# Reading a minibinder's interface with RsfS

The starting design is a 94-residue minibinder modelled against the ribosomal silencing factor RsfS from Bacillales. Every structure and binding outcome here comes from prediction, and none from experiment.

Target sequence: MTLDLVEVAKLAVQAAEEKKAVRPVILDIQGLSVIADYFVIASGHSEKQVQSIATGVKDSLEEAGVHVRGVEGYDQGRWVLIDAGDVVIHIFHRDERDFYDLERLWGDAKTVGVQ

Starting design: HKKKLSPAEAARRRKRQIDALRLLLKKAKENGGNGKVRVDKQFFKTNFTDKSDPGMYDVYEYLSEKFAEAADSGNGYFVYLTIEELEDLLKLLQ

Modelled complex:
């Protein structure tokens, strides 16, 4: 059974929460971008926690049959981008999340409730 | 399927790139910026890969080439953009 895209985003949030990620959110960017339909944004307190969150997310998505096309920034642990096609996951070190302000740049996106 | 972009949707996407370039320009002008700003590859991939009109295509081509040159020099994680480069990129979208 193939997960729909919002379920992929929610799985990423679950995996991030298992690694104690801070404030995971899902942005619904359908119609706002040609590159994806959802962003997942979360943060960790340290570079090592960011790497741990990113690994957890990637592994959970792959176990569910979601193809991960690429990972950027893993080695630095400051901003890891996991490209799962129509769902893109951003794991920030907490100090970097506000600097790039993606949530503001994409502020016309609706948030998806995670529960 | 994302091919049928209304004029209003196209304008919103272009405006988002303008806003992203203005954010970078503000940072390049702040103290400690020394007239340039670091742009991570993730920021490029997230905000500047929409090629749906000629201006956005030109911004994409410029930044893509900067990252390709950085990768050839052994560090493709980020590039620096100057105030002048950012102002020139903004002209492509305005």
């Amino acid at each position: 059974m193939t997960l729909d895209l919002v379920e992929v985003a929610k799985l990423a949030v679950q995996a991030a929460e298992e690694k104690k990620a801070v404030r995971p959110v899902i942005l619904d960017i359908q119609g706002l971008s040609v590159i994806a339909d959802y962003f997942v944004i979360a943060s960790g307190h340290s570079e090592k926690q960011v790497q741990s969150i990113a690994t957890g997310v990637k592994d959970s998505l792959e176990e569910a049959g979601v193809h991960v096309r690429g990972v950027e920034g893993y080695d630095q642990g400051r901003w890891v981008l996991i490209d799962a096609g129509d769902v893109v996951i951003h794991i920030f070190h907490r100090d970097e999340r506000d600097f790039y302000d993606l949530e503001r740049l994409w502020g016309d996106a609706k948030t998806v409730g995670v529960q | 399927h994302k091919k049928k972009l209304s004029p209003a949707e196209a304008a919103r996407r272009r405006k988002r790139q303008i806003d992203a370039l203005r954010l970078l320009l503000k940072k390049a002008k702040e103290n400690g910026g020394n007239g340039k700003v670091r742009v991570d590859k993730q920021f490029f991939k997230t905000n500047f890969t929409d090629k749906s009109d000629p201006g956005m295509y030109d911004v994409y081509e410029y930044l893509s080439e900067k990252f390709a040159e950085a990768a050839d020099s052994g560090n493709g994680y980020f590039v620096y953009l100057t105030i002048e480069e950012l102002e020139d990129l903004l002209k492509l979208l305005q």

The binder meets the target mainly through two helices. In helix 2, Q42, F43 and T46 rest against a largely hydrophobic target surface that includes F39, W79, L81, H90, Y100, L102 and L105, while K45 forms a salt bridge with target E72. From helix 1, R16 hydrogen-bonds to the backbone of target L32 and L105 and pairs with target D108. Binder D40, on a strand, hydrogen-bonds to target Y100.

Each step makes one or more replacements in the binder and is compared with the parent, the best design up to that point.

## Step 1

Problem: What does Q42P+F43R do in helix 2?

Solution: Predicted affinity is far lower, and the variant cannot be placed reliably. In the parent, Q42 hydrogen-bonds to the backbone of target W79, and F43 nestles among target W79, Y100 and L105. Proline cannot donate a hydrogen bond, and arginine brings charge to a greasy patch, so either could be responsible.

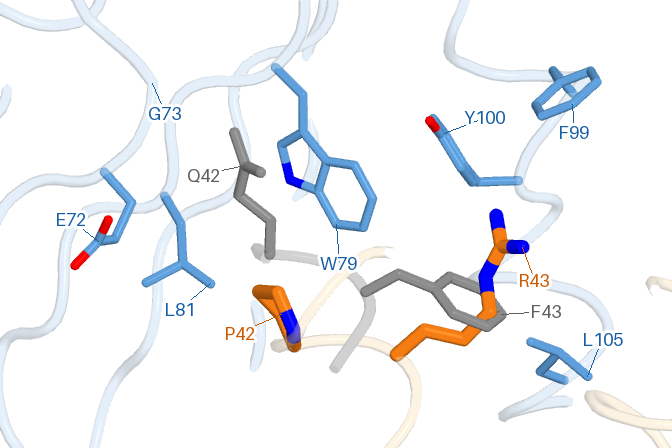
Q42P+F43R laid onto the parent's pose near target E72, W79 and Y100, with old side chains gray, new ones orange and target residues blue. The close-ups each come from a single predicted structure, whose polar contacts are dashed; the text counts only contacts that most of the models share.

## Step 2

Problem: How does the binder fare with L23F+F43K+Y77F?

Solution: Computed binding goes down sharply, with no dependable pose. Binder L23 and Y77 only graze the target in the parent, so suspicion falls on another positive charge displacing the well-packed F43 ring, though that replacement is not isolated.

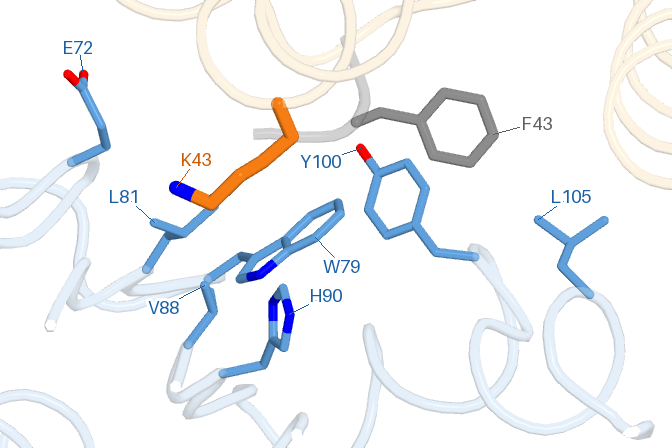
F43K laid onto the parent's pose near target W79, Y100 and L105.

## Step 3

Problem: What follows when Q42W+K45Y puts aromatic rings on helix 2?

Solution: The pair is predicted to diminish binding greatly. W42 keeps the glutamine's contacts and adds target G73. Y45 trades the salt bridge with target E72 for contact with L81 and a hydrogen bond to D83, while binder K27 loses its hydrogen bond to target F99. These exchanges do not readily explain so large a drop.

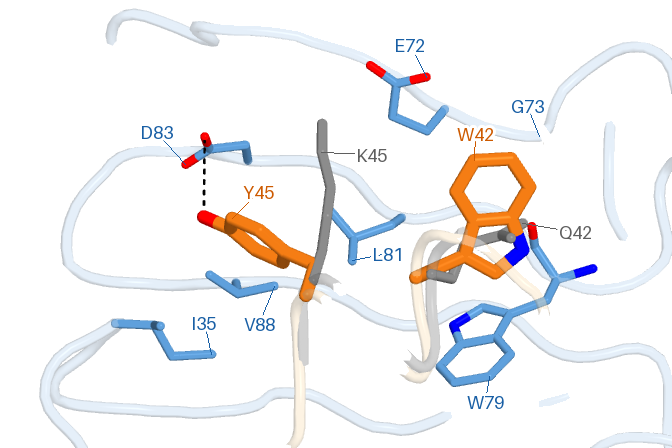
Q42W+K45Y with target E72, G73, W79, L81 and D83.

## Step 4

Problem: What is the effect of N47A in helix 2?

Solution: Predicted affinity is higher, and this variant becomes the parent. The asparagine's hydrogen bond to target W106 disappears, as does the one from binder K27 to target F99, and alanine makes no lasting contact. The gain may instead come from alanine's preference for helices, or from removing a polar group beside a hydrophobic surface.

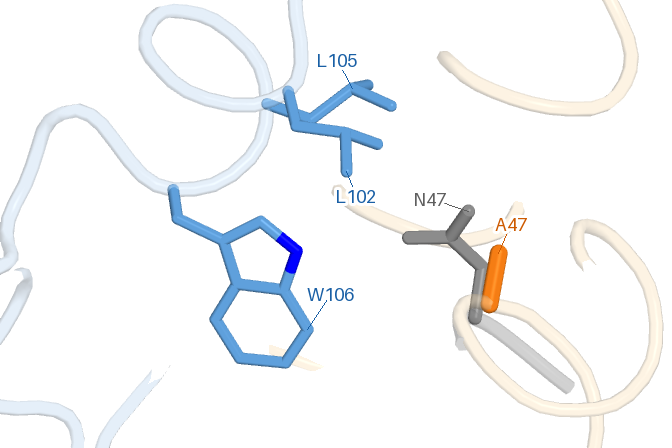
N47A beside target L102, L105 and W106.

## Step 5

Problem: How does T46W, also in helix 2, compare with the parent?

Solution: Computed binding goes down steeply, and no trustworthy pose emerges. The parent's threonine sits among target F39, H90 and L102. Tryptophan is probably too bulky for that space, however well its ring might suit hydrophobic neighbours.

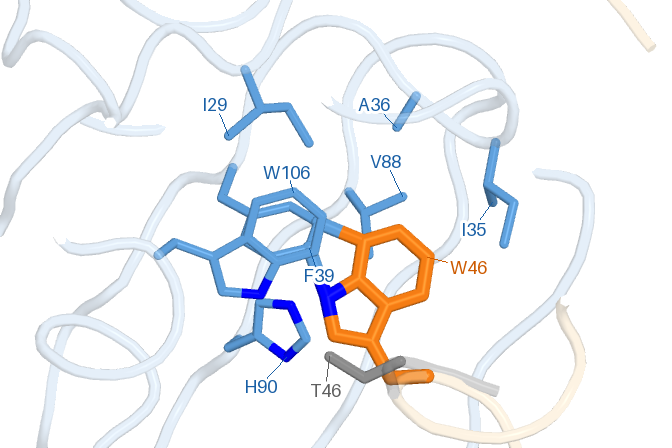
T46W with target F39, H90 and W106.

## Step 6

Problem: What happens when R12D reverses a charge on helix 1?

Solution: The replacement is predicted to diminish binding. In this parent, R12 forms a salt bridge with target D108. Aspartate loses it and may be repelled by that acidic neighbour. New contacts from binder D40 to target Y100 and binder Y77 to target Q76 apparently do not compensate.

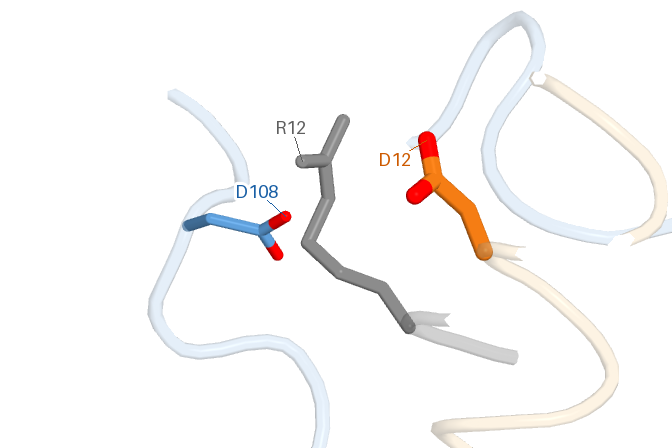
R12D and target D108.

## Step 7

Problem: Where does R13Y+F43L+K45A leave the design?

Solution: Predicted affinity is lower. Y13 shifts from target L32 toward V34, L43 retains target W79 and Y100 but not L105, and A45 gives up the salt bridge with target E72. Binder T46 also loses target H90 and L102. Despite new backbone hydrogen bonds elsewhere, looser packing along helix 2 is a plausible cause.

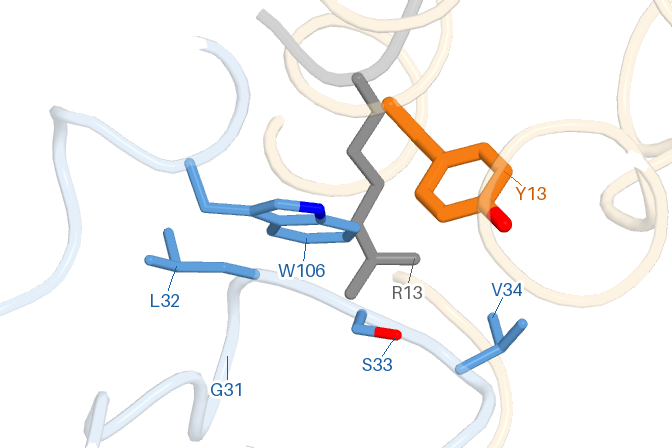
R13Y beside target L32, S33 and V34.

## Step 8

Problem: What does T46N, an exchange of small polar residues, do?

Solution: Computed binding goes down heavily, leaving the pose uncertain. Asparagine is close to threonine in size but lacks its branched shape and methyl group. The site formed by target F39, H90 and L102 therefore seems sensitive to shape and polarity as well as bulk.

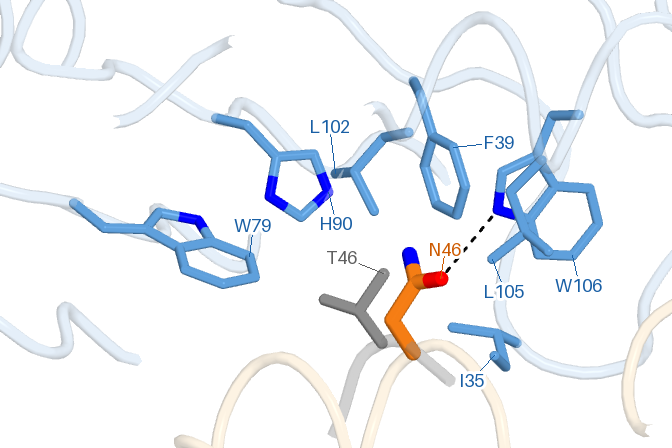
T46N among target F39, H90 and L102.

## Step 9

Problem: How does L23I+K45N+T46L turn out?

Solution: Predicted affinity is much lower. L46 keeps target F39 and L102 and reaches W79 and W106, but loses H90. N45 cannot maintain the salt bridge with target E72, and I23 moves from target F99 and Y100 to L105. Extra hydrophobic contact at position 46 does not rescue the combination, and blame cannot be assigned to one replacement.

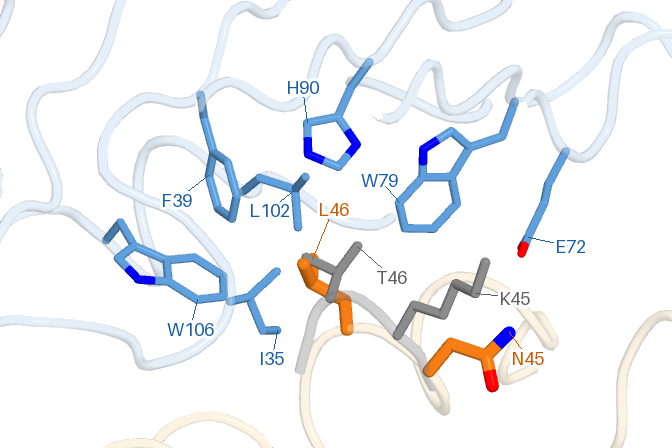
T46L+K45N with target F39, E72, W79 and H90.

## Step 10

Problem: What comes of R12K+R13L+A20L, all in helix 1?

Solution: Together they are predicted to diminish binding severely. K12 preserves the salt bridge with target D108, while L13 loses target S33 and only brushes L32. L20 presses against target L105, and binder F43 loses contact with that same residue. The larger side chain at position 20 may be crowding F43 out, although it is not tested alone.

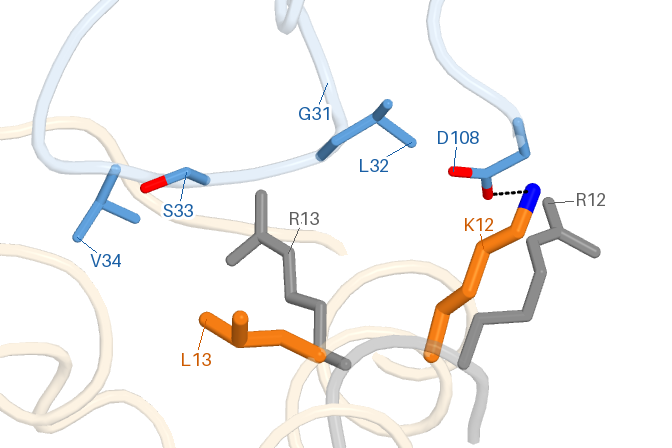
R13L+R12K near target L32, S33 and D108.

## Step 11

Problem: What is the result of K27G+T46A+D50V?

Solution: Computed binding goes down a long way, and the model finds no convincing placement. Glycine removes the side chain that lies against target F99 and may loosen helix 1. Alanine probably underfills the threonine's site, and valine alters a loop next to target V34. Their separate effects are unknown.

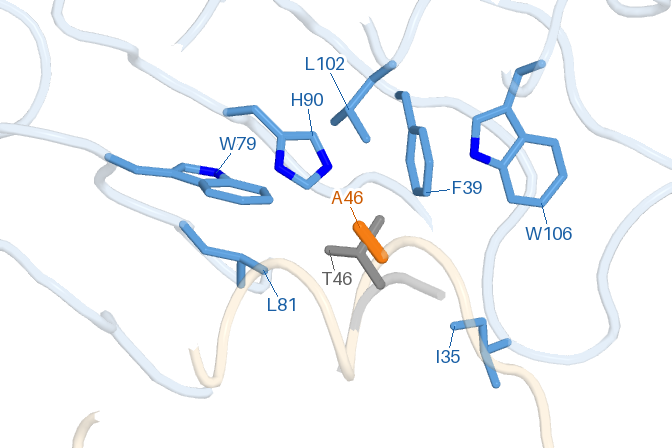
T46A with target F39, H90 and L102.

## Step 12

Problem: How does the design respond to T46Q?

Solution: Predicted affinity is far lower, without a reliable pose. Glutamine carries a polar amide on a longer chain into the space by target F39, H90 and L102. Taken with tryptophan and asparagine, this suggests a site closely matched to threonine's compact form.

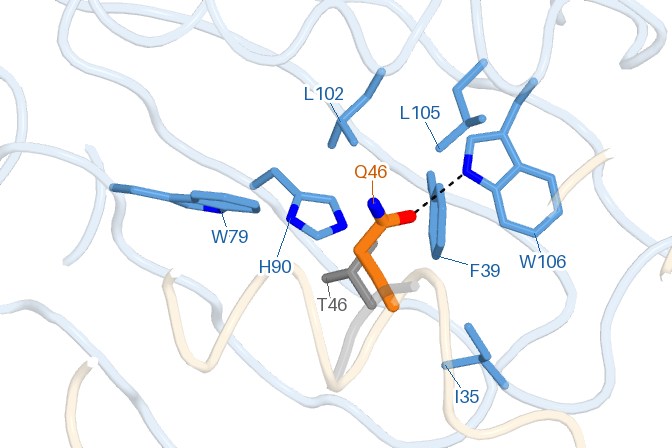
T46Q among target F39, H90 and L102.

## Step 13

Problem: What do the loop replacements H1S+D50G do?

Solution: They are predicted to boost binding, and both are carried forward. Position 1 stays clear of the target, and G50 gives up the aspartate's contact with target V34. Binder R13 now reaches V34, and binder D40 gains packing and a backbone hydrogen bond with target Y100. Glycine may relax the loop or remove an awkward charge, but the credit belongs to the pair.

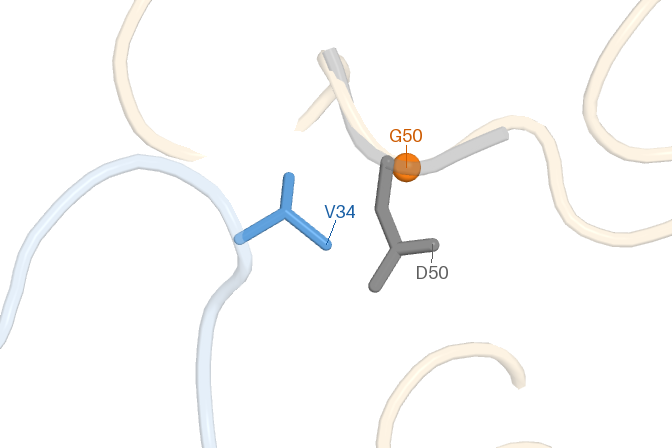
D50G beside target V34.

## Step 14

Problem: What does Q42P do on its own?

Solution: Computed binding goes down sharply. Proline still touches target W79 and L81, but loses E72 and the hydrogen bond to the W79 backbone. Binder F43 also loses target L102. The missing bond and a constrained helix backbone may both contribute, outweighing a few contacts gained elsewhere.

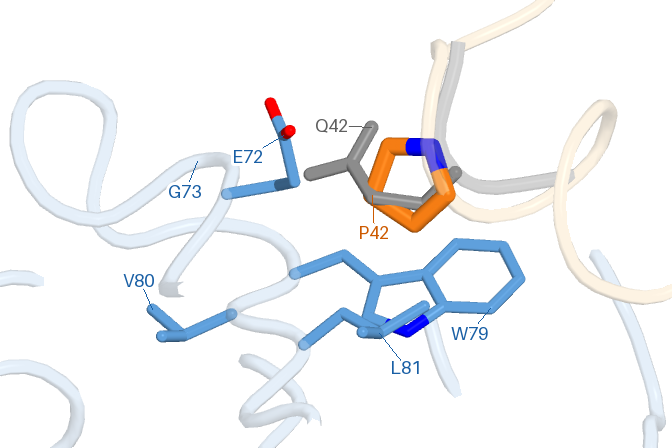
Q42P with target E72, W79 and L81.

## Step 15

Problem: How does Q42Y+F43Y+T46H fare?

Solution: Predicted affinity is much lower, and the binder's placement is unresolved. All three positions are closely engaged with the target in the parent, and each receives a larger side chain with a polar group. Crowding around target W79 and H90 is a reasonable guess.

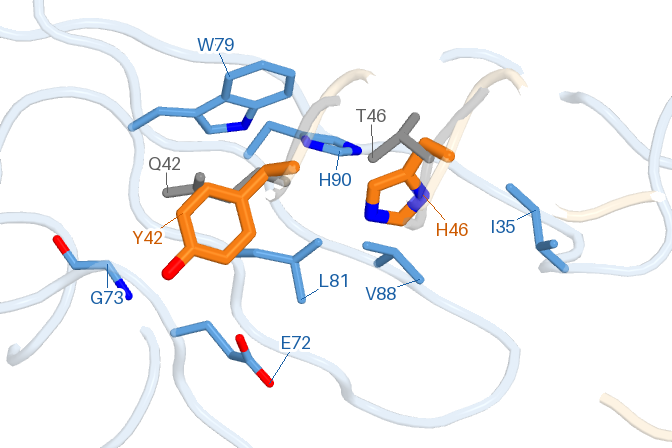
Q42Y+T46H near target E72, W79, L81 and H90.

## Step 16

Problem: What follows from the hydrophobic replacements R16F+L23F+Q42M?

Solution: The combination is predicted to diminish binding greatly. F16 still lies against target L105 and W106, but forfeits the hydrogen bonds to the backbone of L32 and L105 and the salt bridge with D108. M42 likewise keeps its packing but loses the bond to target W79. F23 adds target F99. The lost polar anchors probably matter more than the added hydrophobic surface.

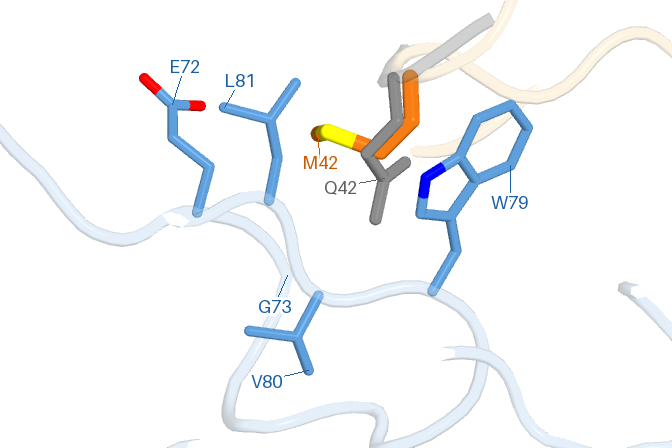
Q42M with target E72, W79 and L81.

## Step 17

Problem: What is the effect of K3R, near the binder's N-terminus?

Solution: Computed binding is essentially unchanged, so the parent stays. Lysine has no persistent target contact in this parent, and arginine only skims target G31. Keeping the same charge at the interface's edge seems to matter little.

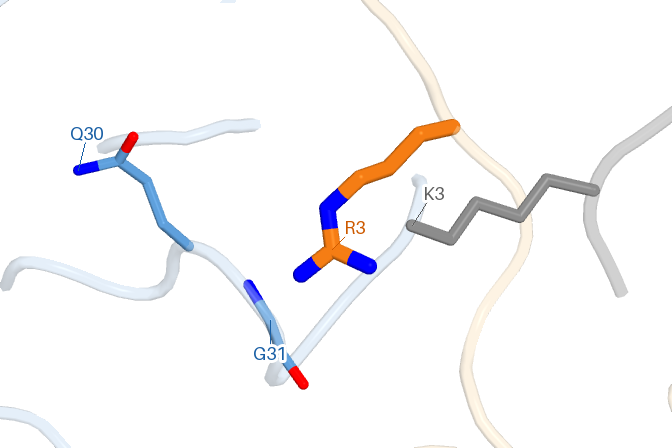
K3R near target Q30 and G31, with the old binder laid onto the new pose.

## Step 18

Problem: How does L5F+R13Q+S52Q compare with the parent?

Solution: Predicted affinity is higher, and all three replacements pass into the new parent. F5 settles against target G31 and V34, where leucine had no stable contact. In helix 1, Q13 meets target L32 in place of V34, while loop residue Q52 lightly brushes V34. The ring's cover over this target loop is a likely contributor, but is not isolated.

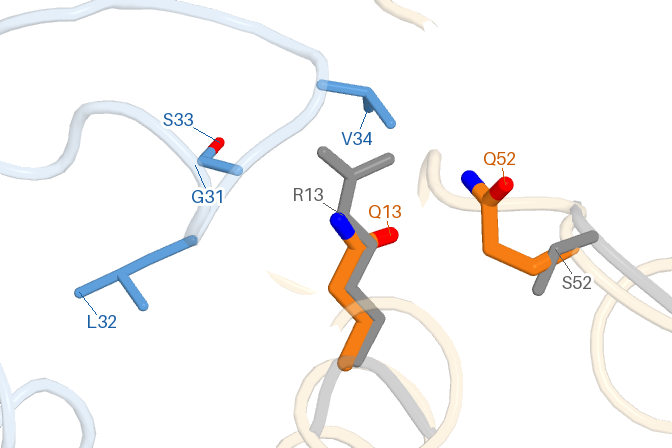
R13Q+S52Q beside target G31, L32, S33 and V34.

## Step 19

Problem: What does K45Q do in helix 2?

Solution: Predicted affinity stays about level, and the parent is retained. Glutamine gives up the salt bridge with target E72 and only grazes I35, E72 and L81. Binder V37 and Y77 gain contacts with target F99 and Q76, respectively. The bridge appears dispensable here, which cautions against blaming its loss for the outcomes of steps 3, 7 and 9.

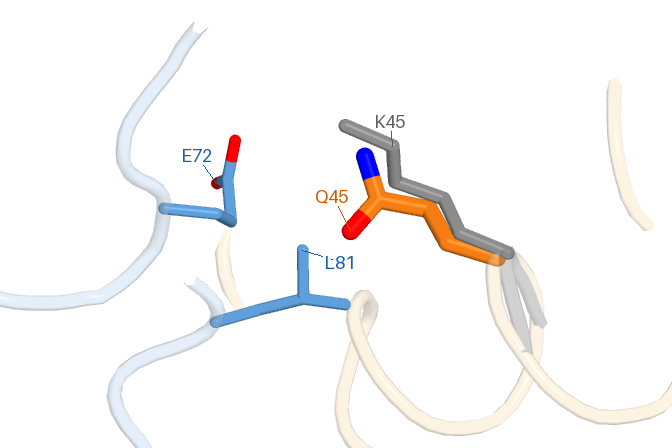
K45Q with target E72 and L81.

## The resulting design

The best design comes from step 18 and carries H1S+L5F+R13Q+N47A+D50G+S52Q. Its predicted affinity is far higher than the starting design's, and its interface is modelled with confidence.

Final design: SKKKFSPAEAARQRKRQIDALRLLLKKAKENGGNGKVRVDKQFFKTAFTGKQDPGMYDVYEYLSEKFAEAADSGNGYFVYLTIEELEDLLKLLQ

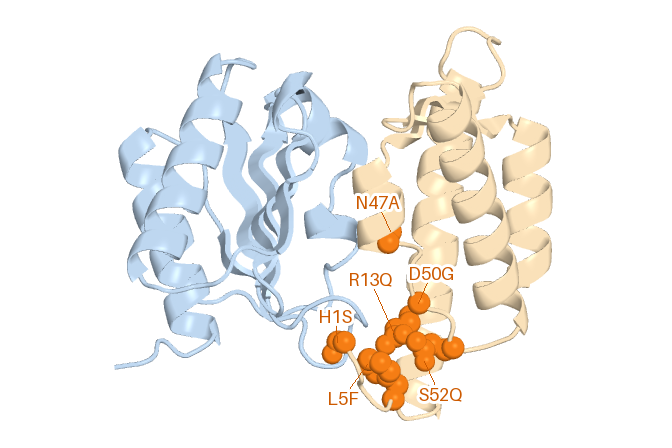
The whole final complex, with the target pale blue, the binder pale orange and side chains that differ from the start as orange spheres.

## What RsfS wants from a binder

The predictions favor keeping the core of helix 2. The clearest preference is for compact threonine at binder position 46, against target F39, H90, L102 and W106. Glutamine at 42 supplies both packing and a hydrogen bond to the target W79 backbone. Phenylalanine at 43 suits target W79, Y100, L102 and L105, though it is only ever replaced alongside other residues.

Around that core, the favored design keeps R16 bonded to the target's backbone and D108, a small A20 against target L105, and D40 bonded to target Y100. Binder position 12 does better with arginine than aspartate, and 47 with alanine than asparagine, while 45 accepts lysine or glutamine. Glycine at 50, phenylalanine at 5 and glutamine at 13 are favored as parts of combinations, all near the target's G31 to V34 loop.

The predictions argue against proline at 42, bulky or amide side chains at 46 and, less directly, positive charge at 43 or trading the polar anchors at 16 and 42 for hydrophobic groups. They favor preserving the central fit and making adjustments around its rim.